# Nanobody side chains at the surface of a DUF1659 protein

The target was a DUF1659 domain-containing protein from Phascolarctobacterium, possibly one domain of it: MKGAENMTVSKNPTSLKLSMDVENGTNSLGAMQTKSTSVGSVRLDAEAAKCLAVTEAIGELMSHAVVNVYVTEKAELDKAE

The starting binder was a 121-residue nanobody (VHH): QVQLVESGGGLVQAGGSLRLSCAASGFTDEPIGTWWYRQAPGKEREWVAAIFFDVEITWYADSVKGRFTISRDNAKNTVYLQMNSLKPEDTAVYYCNVATEPRGGPLQHYWGQGTQVTVSA

Modelled complex:
Amino acid sequence: MKGAENMTVSKNPTSLKLSMDVENGTNSLGAMQTKSTSVGSVRLDAEAAKCLAVTEAIGELMSHAVVNVYVTEKAELDKAE
Amino acid sequence: QVQLVESGGGLVQAGGSLRLSCAASGFTDEPIGTWWYRQAPGKEREWVAAIFFDVEITWYADSVKGRFTISRDNAKNTVYLQMNSLKPEDTAVYYCNVATEPRGGPLQHYWGQGTQVTVSA
């Protein structure tokens, strides 16, 4: 007897976090170093272009150049019935 | 026409609290965020806090982090700056700045006239 084994697995985002690497000097070999900075949680449907613009604005307010921008998604996996 | 009105400034003793308001009206483009700046006598204007509406991010200068909170009442189109644990060095004229992004153009910034905050020892 089959129970609910054939149900679809859903991926339900629960949070989206924005972070960035900013310039943080150079090392002894002359290579640019970066510092990881958490920006915060953003709404789940935030557009990537807008996230980028926000981090660039924050970098300007902090007087540090933004090198990389990351979005980290946390999602719940669940059985849909 | 665009109008920004700051309010809520005043005289308070160190350790006290004030809540500033920035009420905005008359925009033809949707505002994308509000920044708070302050300027003490003889000093350059400095950024204090920012709120970005679309992505729902807040950001603070190190000097106020943990003491100030920026927030928005979307129904009233008003941004607040809650200032707690105030210090004499927080004494300044506080300005709100609203940014809009017109289609195809650069950001437009609008400034209020400022509200005085004075923190006595």
């Amino acid at each position: 007897m089959k129970g609910a084994e054939n149900m679809t697995v859903s991926k339900n985002p629960t949070s989206l976090k924005l972070s960035m690497d900013v310039e943080n000097g150079t090392n002894s070999l002359g290579a640019m170093q970066t510092k990881s900075t958490s920006v915060g949680s953003v709404r789940l449907d935030a557009e990537a272009a807008k996230c980028l613009a926000v981090t660039e604005a924050i970098g300007e307010l902090m007087s540090h150049a933004v090198v990389n921008v990351y979005v980290t998604e946390k999602a719940e996996l669940d059985k849909a019935e | 026409q665009v109008q920004l009105v700051e309010s809520g400034g005043g005289l308070v003793q160190a350790g006290g609290s004030l809540r500033l308001s920035c009420a905005a009206s008359g925009f033809t483009d949707e505002p994308i965020g509000t920044w708070w700046y302050r300027q003490a006598p003889g000093k350059e204007r400095e950024w204090v806090a920012a709120i970005f509406f679309d992505v729902e991010i807040t950001w603070y200068a190190d000097s106020v982090k943990g003491r100030f909170t920026i927030s928005r009442d979307n129904a009233k189109n008003t941004v607040y700056l809650q200032m707690n644990s105030l210090k004499p060095e927080d004494t300044a004229v506080y300005y709100c700045n609203v940014a809009t992004e017109p289609r195809g153009g650069p950001l437009q910034h609008y400034w209020g006239q400022g509200t005085q905050v004075t923190v006595s020892a």

The target site combined a helical face, running from K50 through V54, A57 and I58 to L61 and M62, with a strand carrying T37 to S41 and a loop holding V42, R43 and A46. The nanobody approached mainly with CDR2, joined by W35 of CDR1 and framework W47 against target L61. Numbering is sequential along each chain and follows no antibody scheme.

All structures and outcomes here were computed, and none was tested experimentally. Each step made one change to the reference, meaning the best design up to that point.

## CDR2 and CDR1 around the helix

Step 1, F52Y, was predicted to weaken binding. The binder's F52 lay against target V54, A57 and I58, whereas the tyrosine variant could not be placed on the target with confidence. Tyrosine adds only a hydroxyl, which may have found neither room nor a hydrogen-bond partner among these nonpolar residues. F52 stayed.

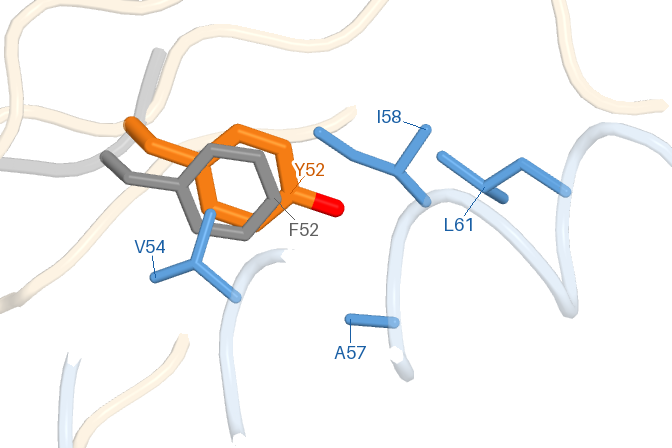
F52Y beside target V54, A57, I58 and L61, with the old side chain in gray, the new one in orange and target residues in blue. Throughout, dashed lines are the polar contacts of just the one model drawn; only those that persist from model to model count as bonds in the text.

In step 2, T58Y performed about like the reference in silico. The binder's T58 only grazed target V39, and tyrosine made no consistent contact, suggesting that the position contributed little. Elsewhere, binder W35 gained contact with target A57 and binder V55 lost target K50. The change was not kept.

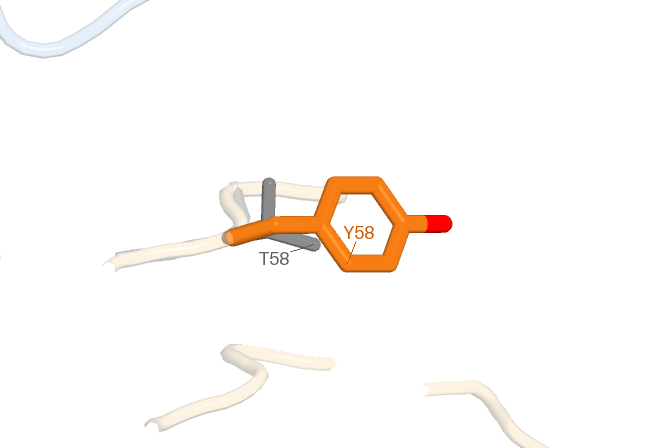
T58Y, with no target residue near enough to be drawn.

F52M, in step 3, was expected to hurt. The ring's contacts with target V54, A57 and I58 gave way to an uncertain binding pose. Methionine is hydrophobic but flexible and lacks a flat face, so being nonpolar was apparently not enough. The reference kept phenylalanine.

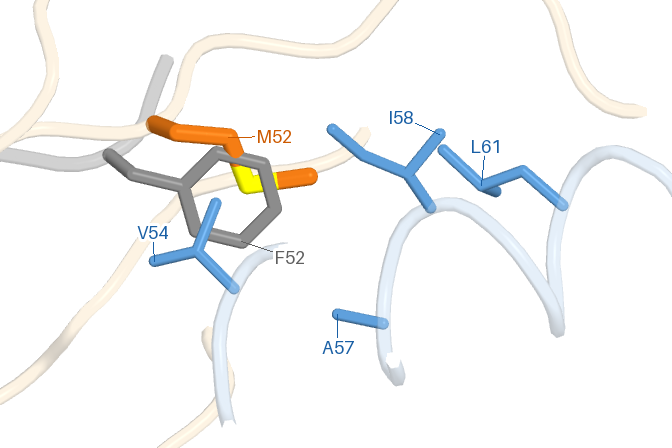
F52M with target V54, A57, I58 and L61.

Step 4 made I32L in CDR1, which outperformed the reference in silico. Isoleucine had no stable contact with the target, while leucine lightly touched target K50, A53, V54 and A57. Leucine branches one carbon farther from the backbone, which may have brought its methyl groups within reach of the helix. Although binder I57 lost contact with target V54, this variant became the reference.

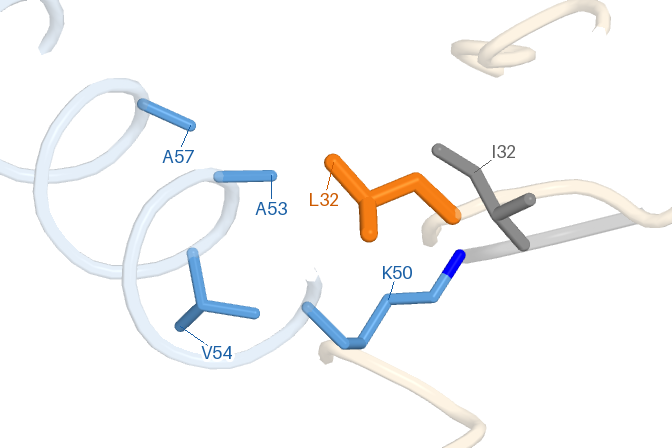
I32L with target K50, A53, V54 and A57.

## The loop and the helical face

With D54A in step 5, predicted binding was essentially unchanged. The binder's D54 had formed a salt bridge and a backbone hydrogen bond with target R43, besides resting against target K50. Alanine kept only the K50 contact, while binder E56 settled against target R43. Exposed salt bridges compete with water and often contribute little overall, which could explain the tolerance. D54 remained in the reference.

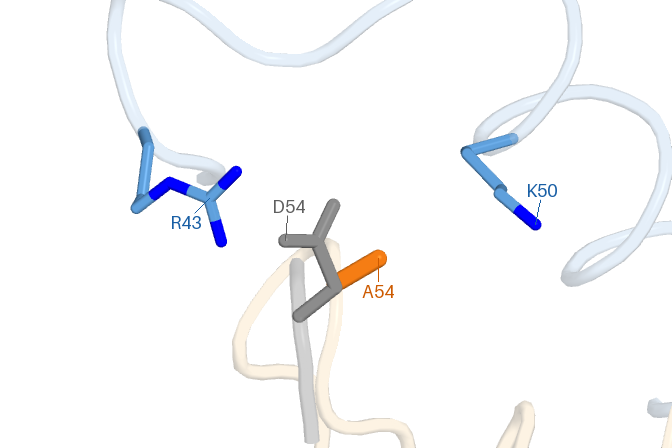
D54A with target R43 and K50.

L32Y, step 6, was expected neither to help nor to hurt. Leucine's light contacts with target K50, A53, V54 and A57 narrowed to A53 and V54 with tyrosine, and binder W59 picked up target M20. The position seemed to have room for a ring without profiting from it, and leucine was retained.

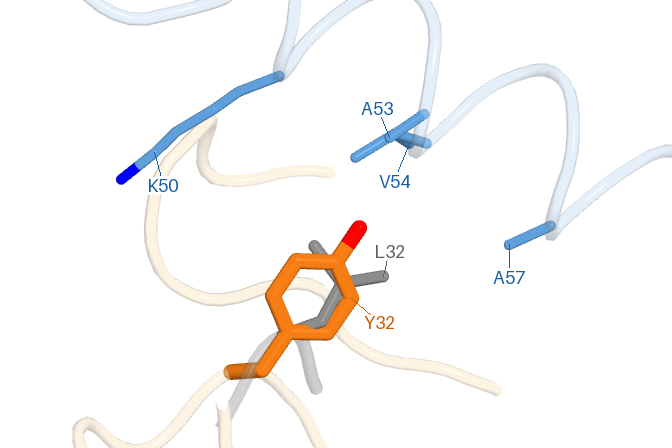
L32Y with target K50, A53, V54 and A57.

Step 7 tried F52K, and it underperformed badly in silico. No reliable pose emerged to replace the one with phenylalanine on target V54, A57 and I58. Burying lysine there would strip water from a charged group with no acidic partner nearby, a likely reason for the large loss. It was discarded.

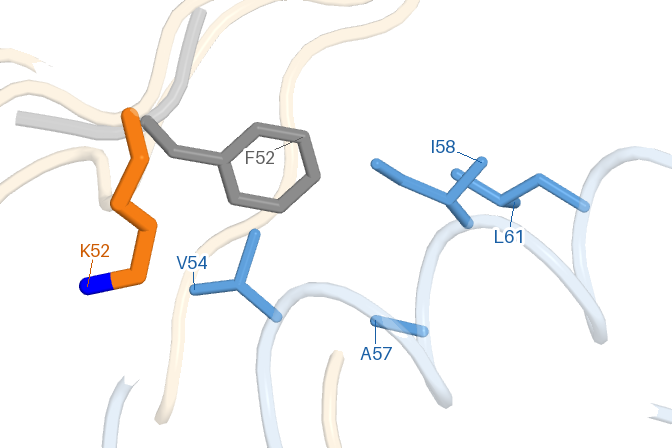
F52K with target V54, A57, I58 and L61.

In step 8, W35F left predicted binding about where it was. Both rings at this CDR1 position leaned on target L61, so the extra size and ring NH of tryptophan appeared dispensable. With no clear gain, W35 stayed.

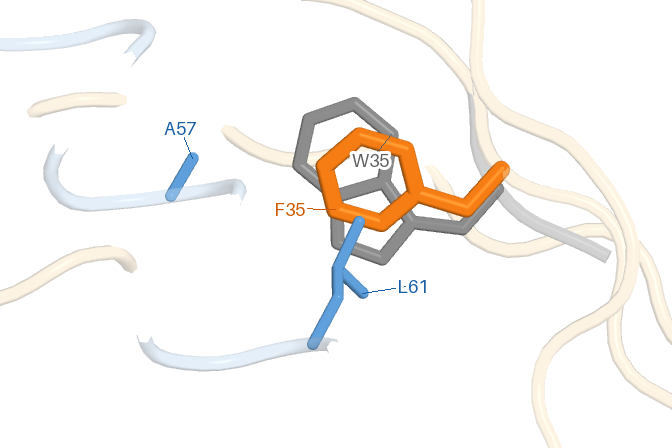
W35F with target A57 and L61.

V55D, in step 9, was predicted to weaken binding sharply. The binder's V55 nestled among target V42, K50 and V54, where the loop met the helix, and the aspartate variant had no dependable pose. Although target R43 and K50 were close, the spot itself was largely nonpolar and probably could not accommodate a buried carboxylate. Valine was kept.

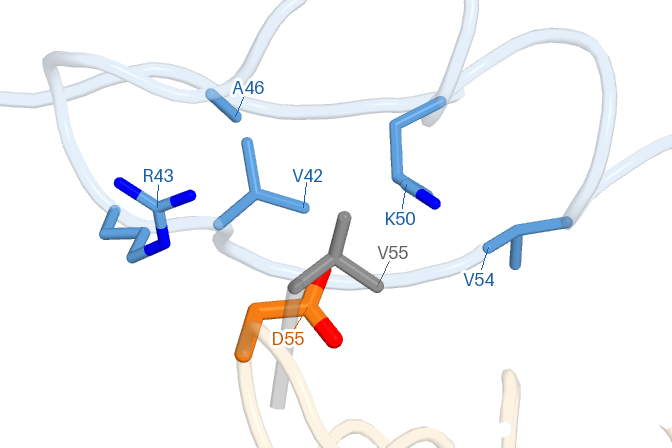
V55D laid onto the earlier design's pose, with target V42, R43, A46, K50 and V54.

Step 10, F52Q, was expected to hurt severely. Phenylalanine had covered target V54, A57 and I58, but with glutamine the arrangement of the complex became uncertain. Even an uncharged amide needs hydrogen-bond partners, which these side chains cannot supply, so polarity and the missing ring were both plausible causes. The reference stood.

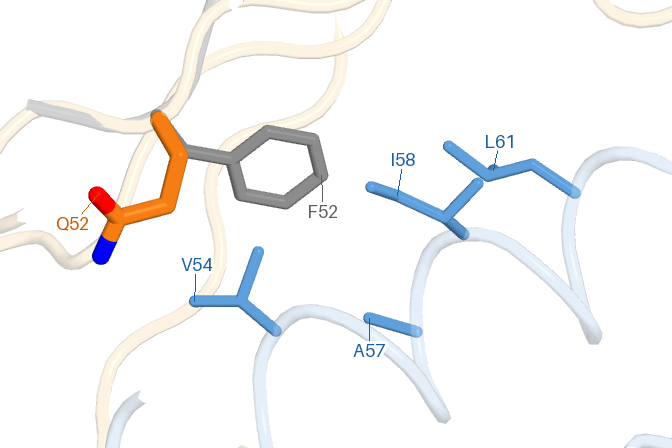
F52Q with target V54, A57, I58 and L61.

## The strand and the neighboring hydrophobic patch

I57S, step 11, was predicted to strengthen binding. The binder's I57 had lain across target V39, G40 and V42. Serine kept the V39 contact and added a hydrogen bond to that residue's backbone. An exposed strand offers polar backbone groups, so a small hydroxyl side chain may have suited it better than hydrocarbon bulk.

The surroundings shifted too, so that bond may not have been the whole explanation. Binder L32 sat more firmly on target V54, binder W47 reached target M62, and binder D54 lay against target R43 but lost its backbone hydrogen bond there. Target K50 lost both its contact with binder V55 and a salt bridge with binder E101. I57S joined I32L in the reference.

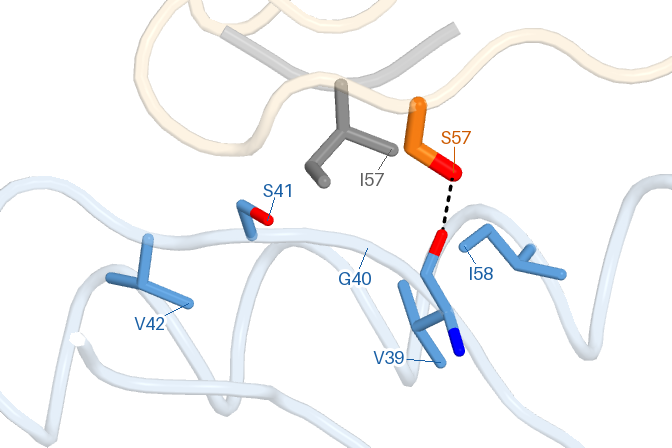
I57S with target V39, G40, S41, V42 and I58.

In step 12, F52W fell far below the reference in silico. Tryptophan preserved the contacts with target V54, A57 and I58 and extended to L61. However, binder W47 lost target M62, binder D54 no longer lay against target R43, and binder S57 lost its packing with target V39. The larger ring may have wedged the surfaces apart, and it was rejected.

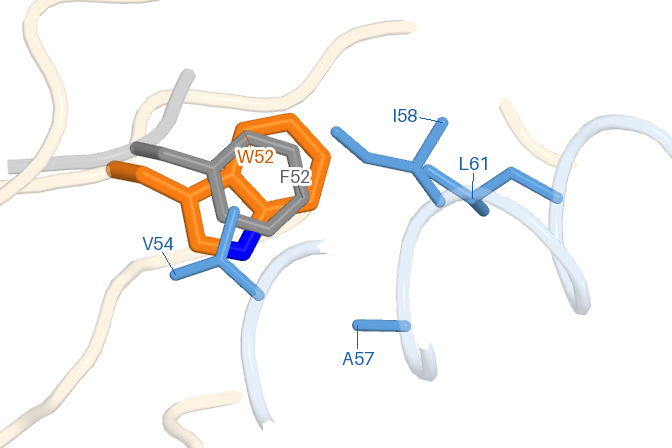
F52W with target V54, A57, I58 and L61.

Step 13 made L32V, which was expected to hurt. By then the binder's L32 rested on target K50, A53 and V54, whereas valine only brushed V54. Like the original isoleucine, valine branches close to the backbone and seemed to reach the helix less well than leucine or tyrosine. L32 was kept.

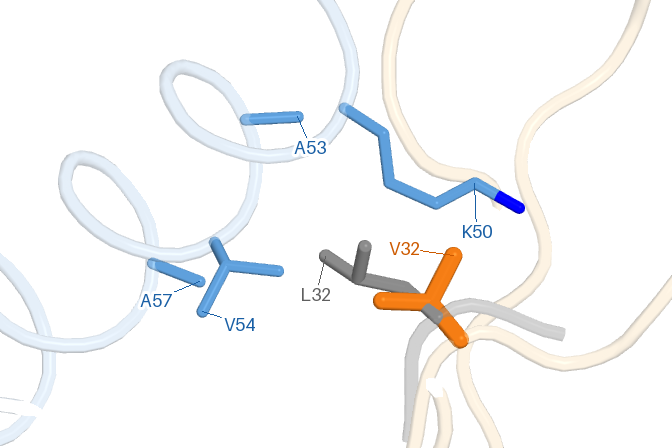
L32V with target K50, A53, V54 and A57.

V55W, step 14, was predicted to weaken binding greatly. Valine fitted among target L18, G40, V42 and V54, but no trustworthy pose was found with tryptophan. The pocket was probably too tight for a double ring. Together with V55D, this suggested a need for both compact size and nonpolar character, and V55 remained.

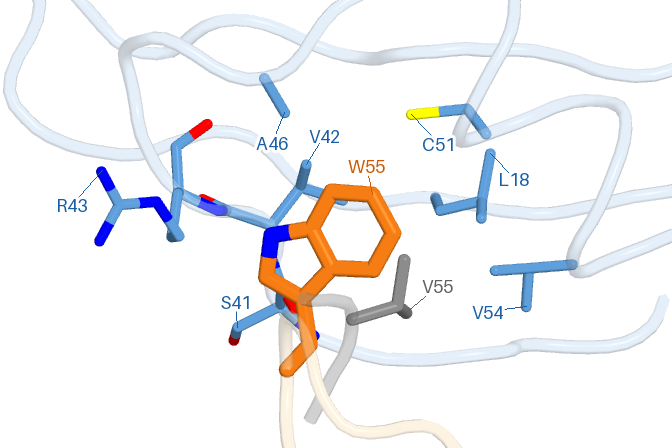
V55W laid onto the earlier design's pose, with target L18, S41, V42, R43, A46, C51 and V54.

## The start of the helix and the loop

Step 15 brought E101L in CDR3, and the change was expected to help. Glutamate, no longer paired with target K50, had only skimmed target A49 and A53. Leucine made firmer contact with target K50 and A53, plausibly because alanine's methyl group and lysine's hydrocarbon stem favor a nonpolar neighbor. Binder E30 also gained a salt bridge with target R43. E101L was carried forward.

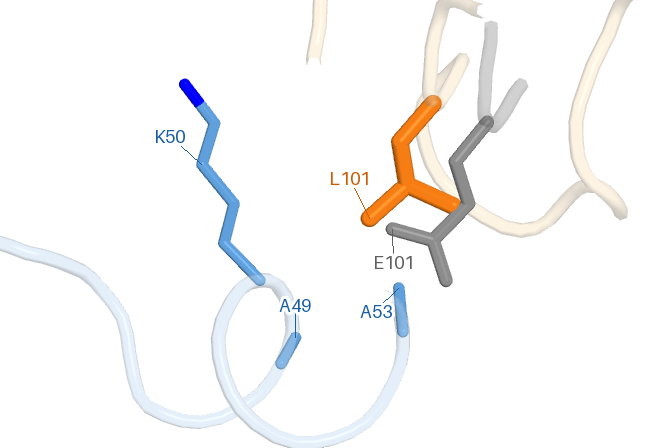
E101L with target A49, K50 and A53.

D54A returned in step 16 and outperformed the reference in silico. Here the binder's D54 had salt bridges with target R43 and K50, plus a backbone-to-backbone hydrogen bond with R43. Alanine retained only that hydrogen bond. Binder V55 also lost target G40, and binder R72 came near the like-charged target R43.

These contacts did not explain the gain. One possibility was that binder E30, now paired with target R43, had made the aspartate redundant. The same change had been neutral in step 5, before I57S and E101L, so its value appeared to depend on the background. It entered the reference.

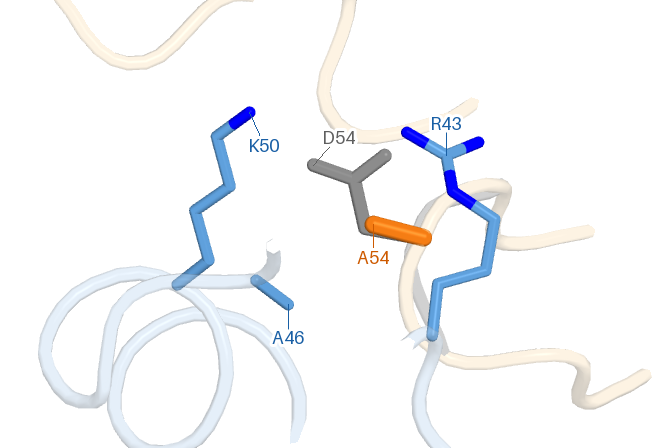
D54A with target R43, A46 and K50.

In step 17, A54V on the binder underperformed in silico. Valine kept the backbone hydrogen bond with target R43 and added contact with target A46. Binder V55 regained target G40, and binder R72 was no longer close to target R43. The contacts gave no clear reason for the loss, though a branched side chain might have strained the CDR2 turn. Alanine stayed.

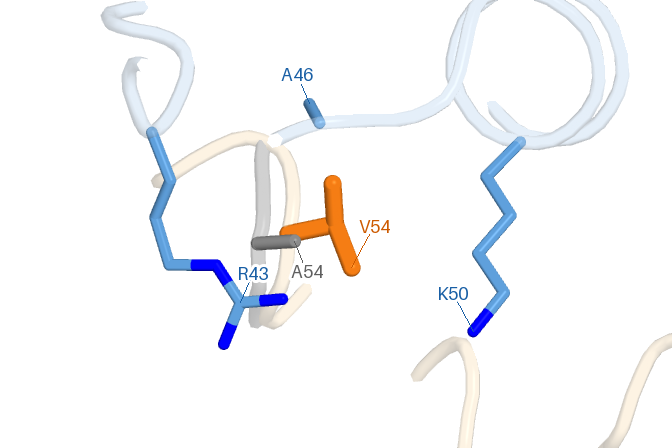
A54V with target R43, A46 and K50.

## The complete interface

The best design carried I32L/D54A/I57S/E101L and far outperformed the starting nanobody in silico, with a confidently predicted interface.

Its sequence was: QVQLVESGGGLVQAGGSLRLSCAASGFTDEPLGTWWYRQAPGKEREWVAAIFFAVESTWYADSVKGRFTISRDNAKNTVYLQMNSLKPEDTAVYYCNVATLPRGGPLQHYWGQGTQVTVSA

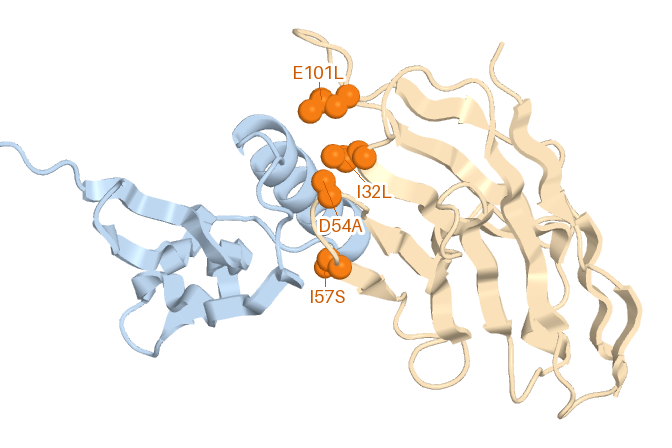
The whole final complex, with the target in pale blue, the binder in pale orange and side chains that differ from the start as orange spheres.

## What this target wants from a binder

The predictions favored a closely fitted hydrophobic center. Binder position 52 needed phenylalanine against target V54, A57 and I58: tyrosine and methionine fared worse, and lysine, glutamine and tryptophan far worse. At binder position 55, compact valine suited the pocket of target L18, V42, C51 and V54. Binder W35, W47 and W59 covered the helix from target A57 to M62. Phenylalanine served about equally at 35, while the other two tryptophans were not varied.

Near target A49 to V54, the modelled preference was for side chains with enough reach and nonpolar surface: leucine at binder positions 32 and 101, with tyrosine tolerated at 32. Along the strand and loop, the favored design relied on target backbone groups, with binder S57 bonding to target V39, and the backbones of binder E56 and A54 pairing with target S41 and R43. Alanine was the preferred residue at binder position 54 in the later background, where binder E30 supplied the salt bridge to target R43.

The predictions argued against polarity or extra bulk at binder 52, charge or a large ring at 55, and valine at 32 or 54. They also cautioned against judging a change by its added contacts or salt bridges alone, since fit and the surrounding residues appeared to matter more.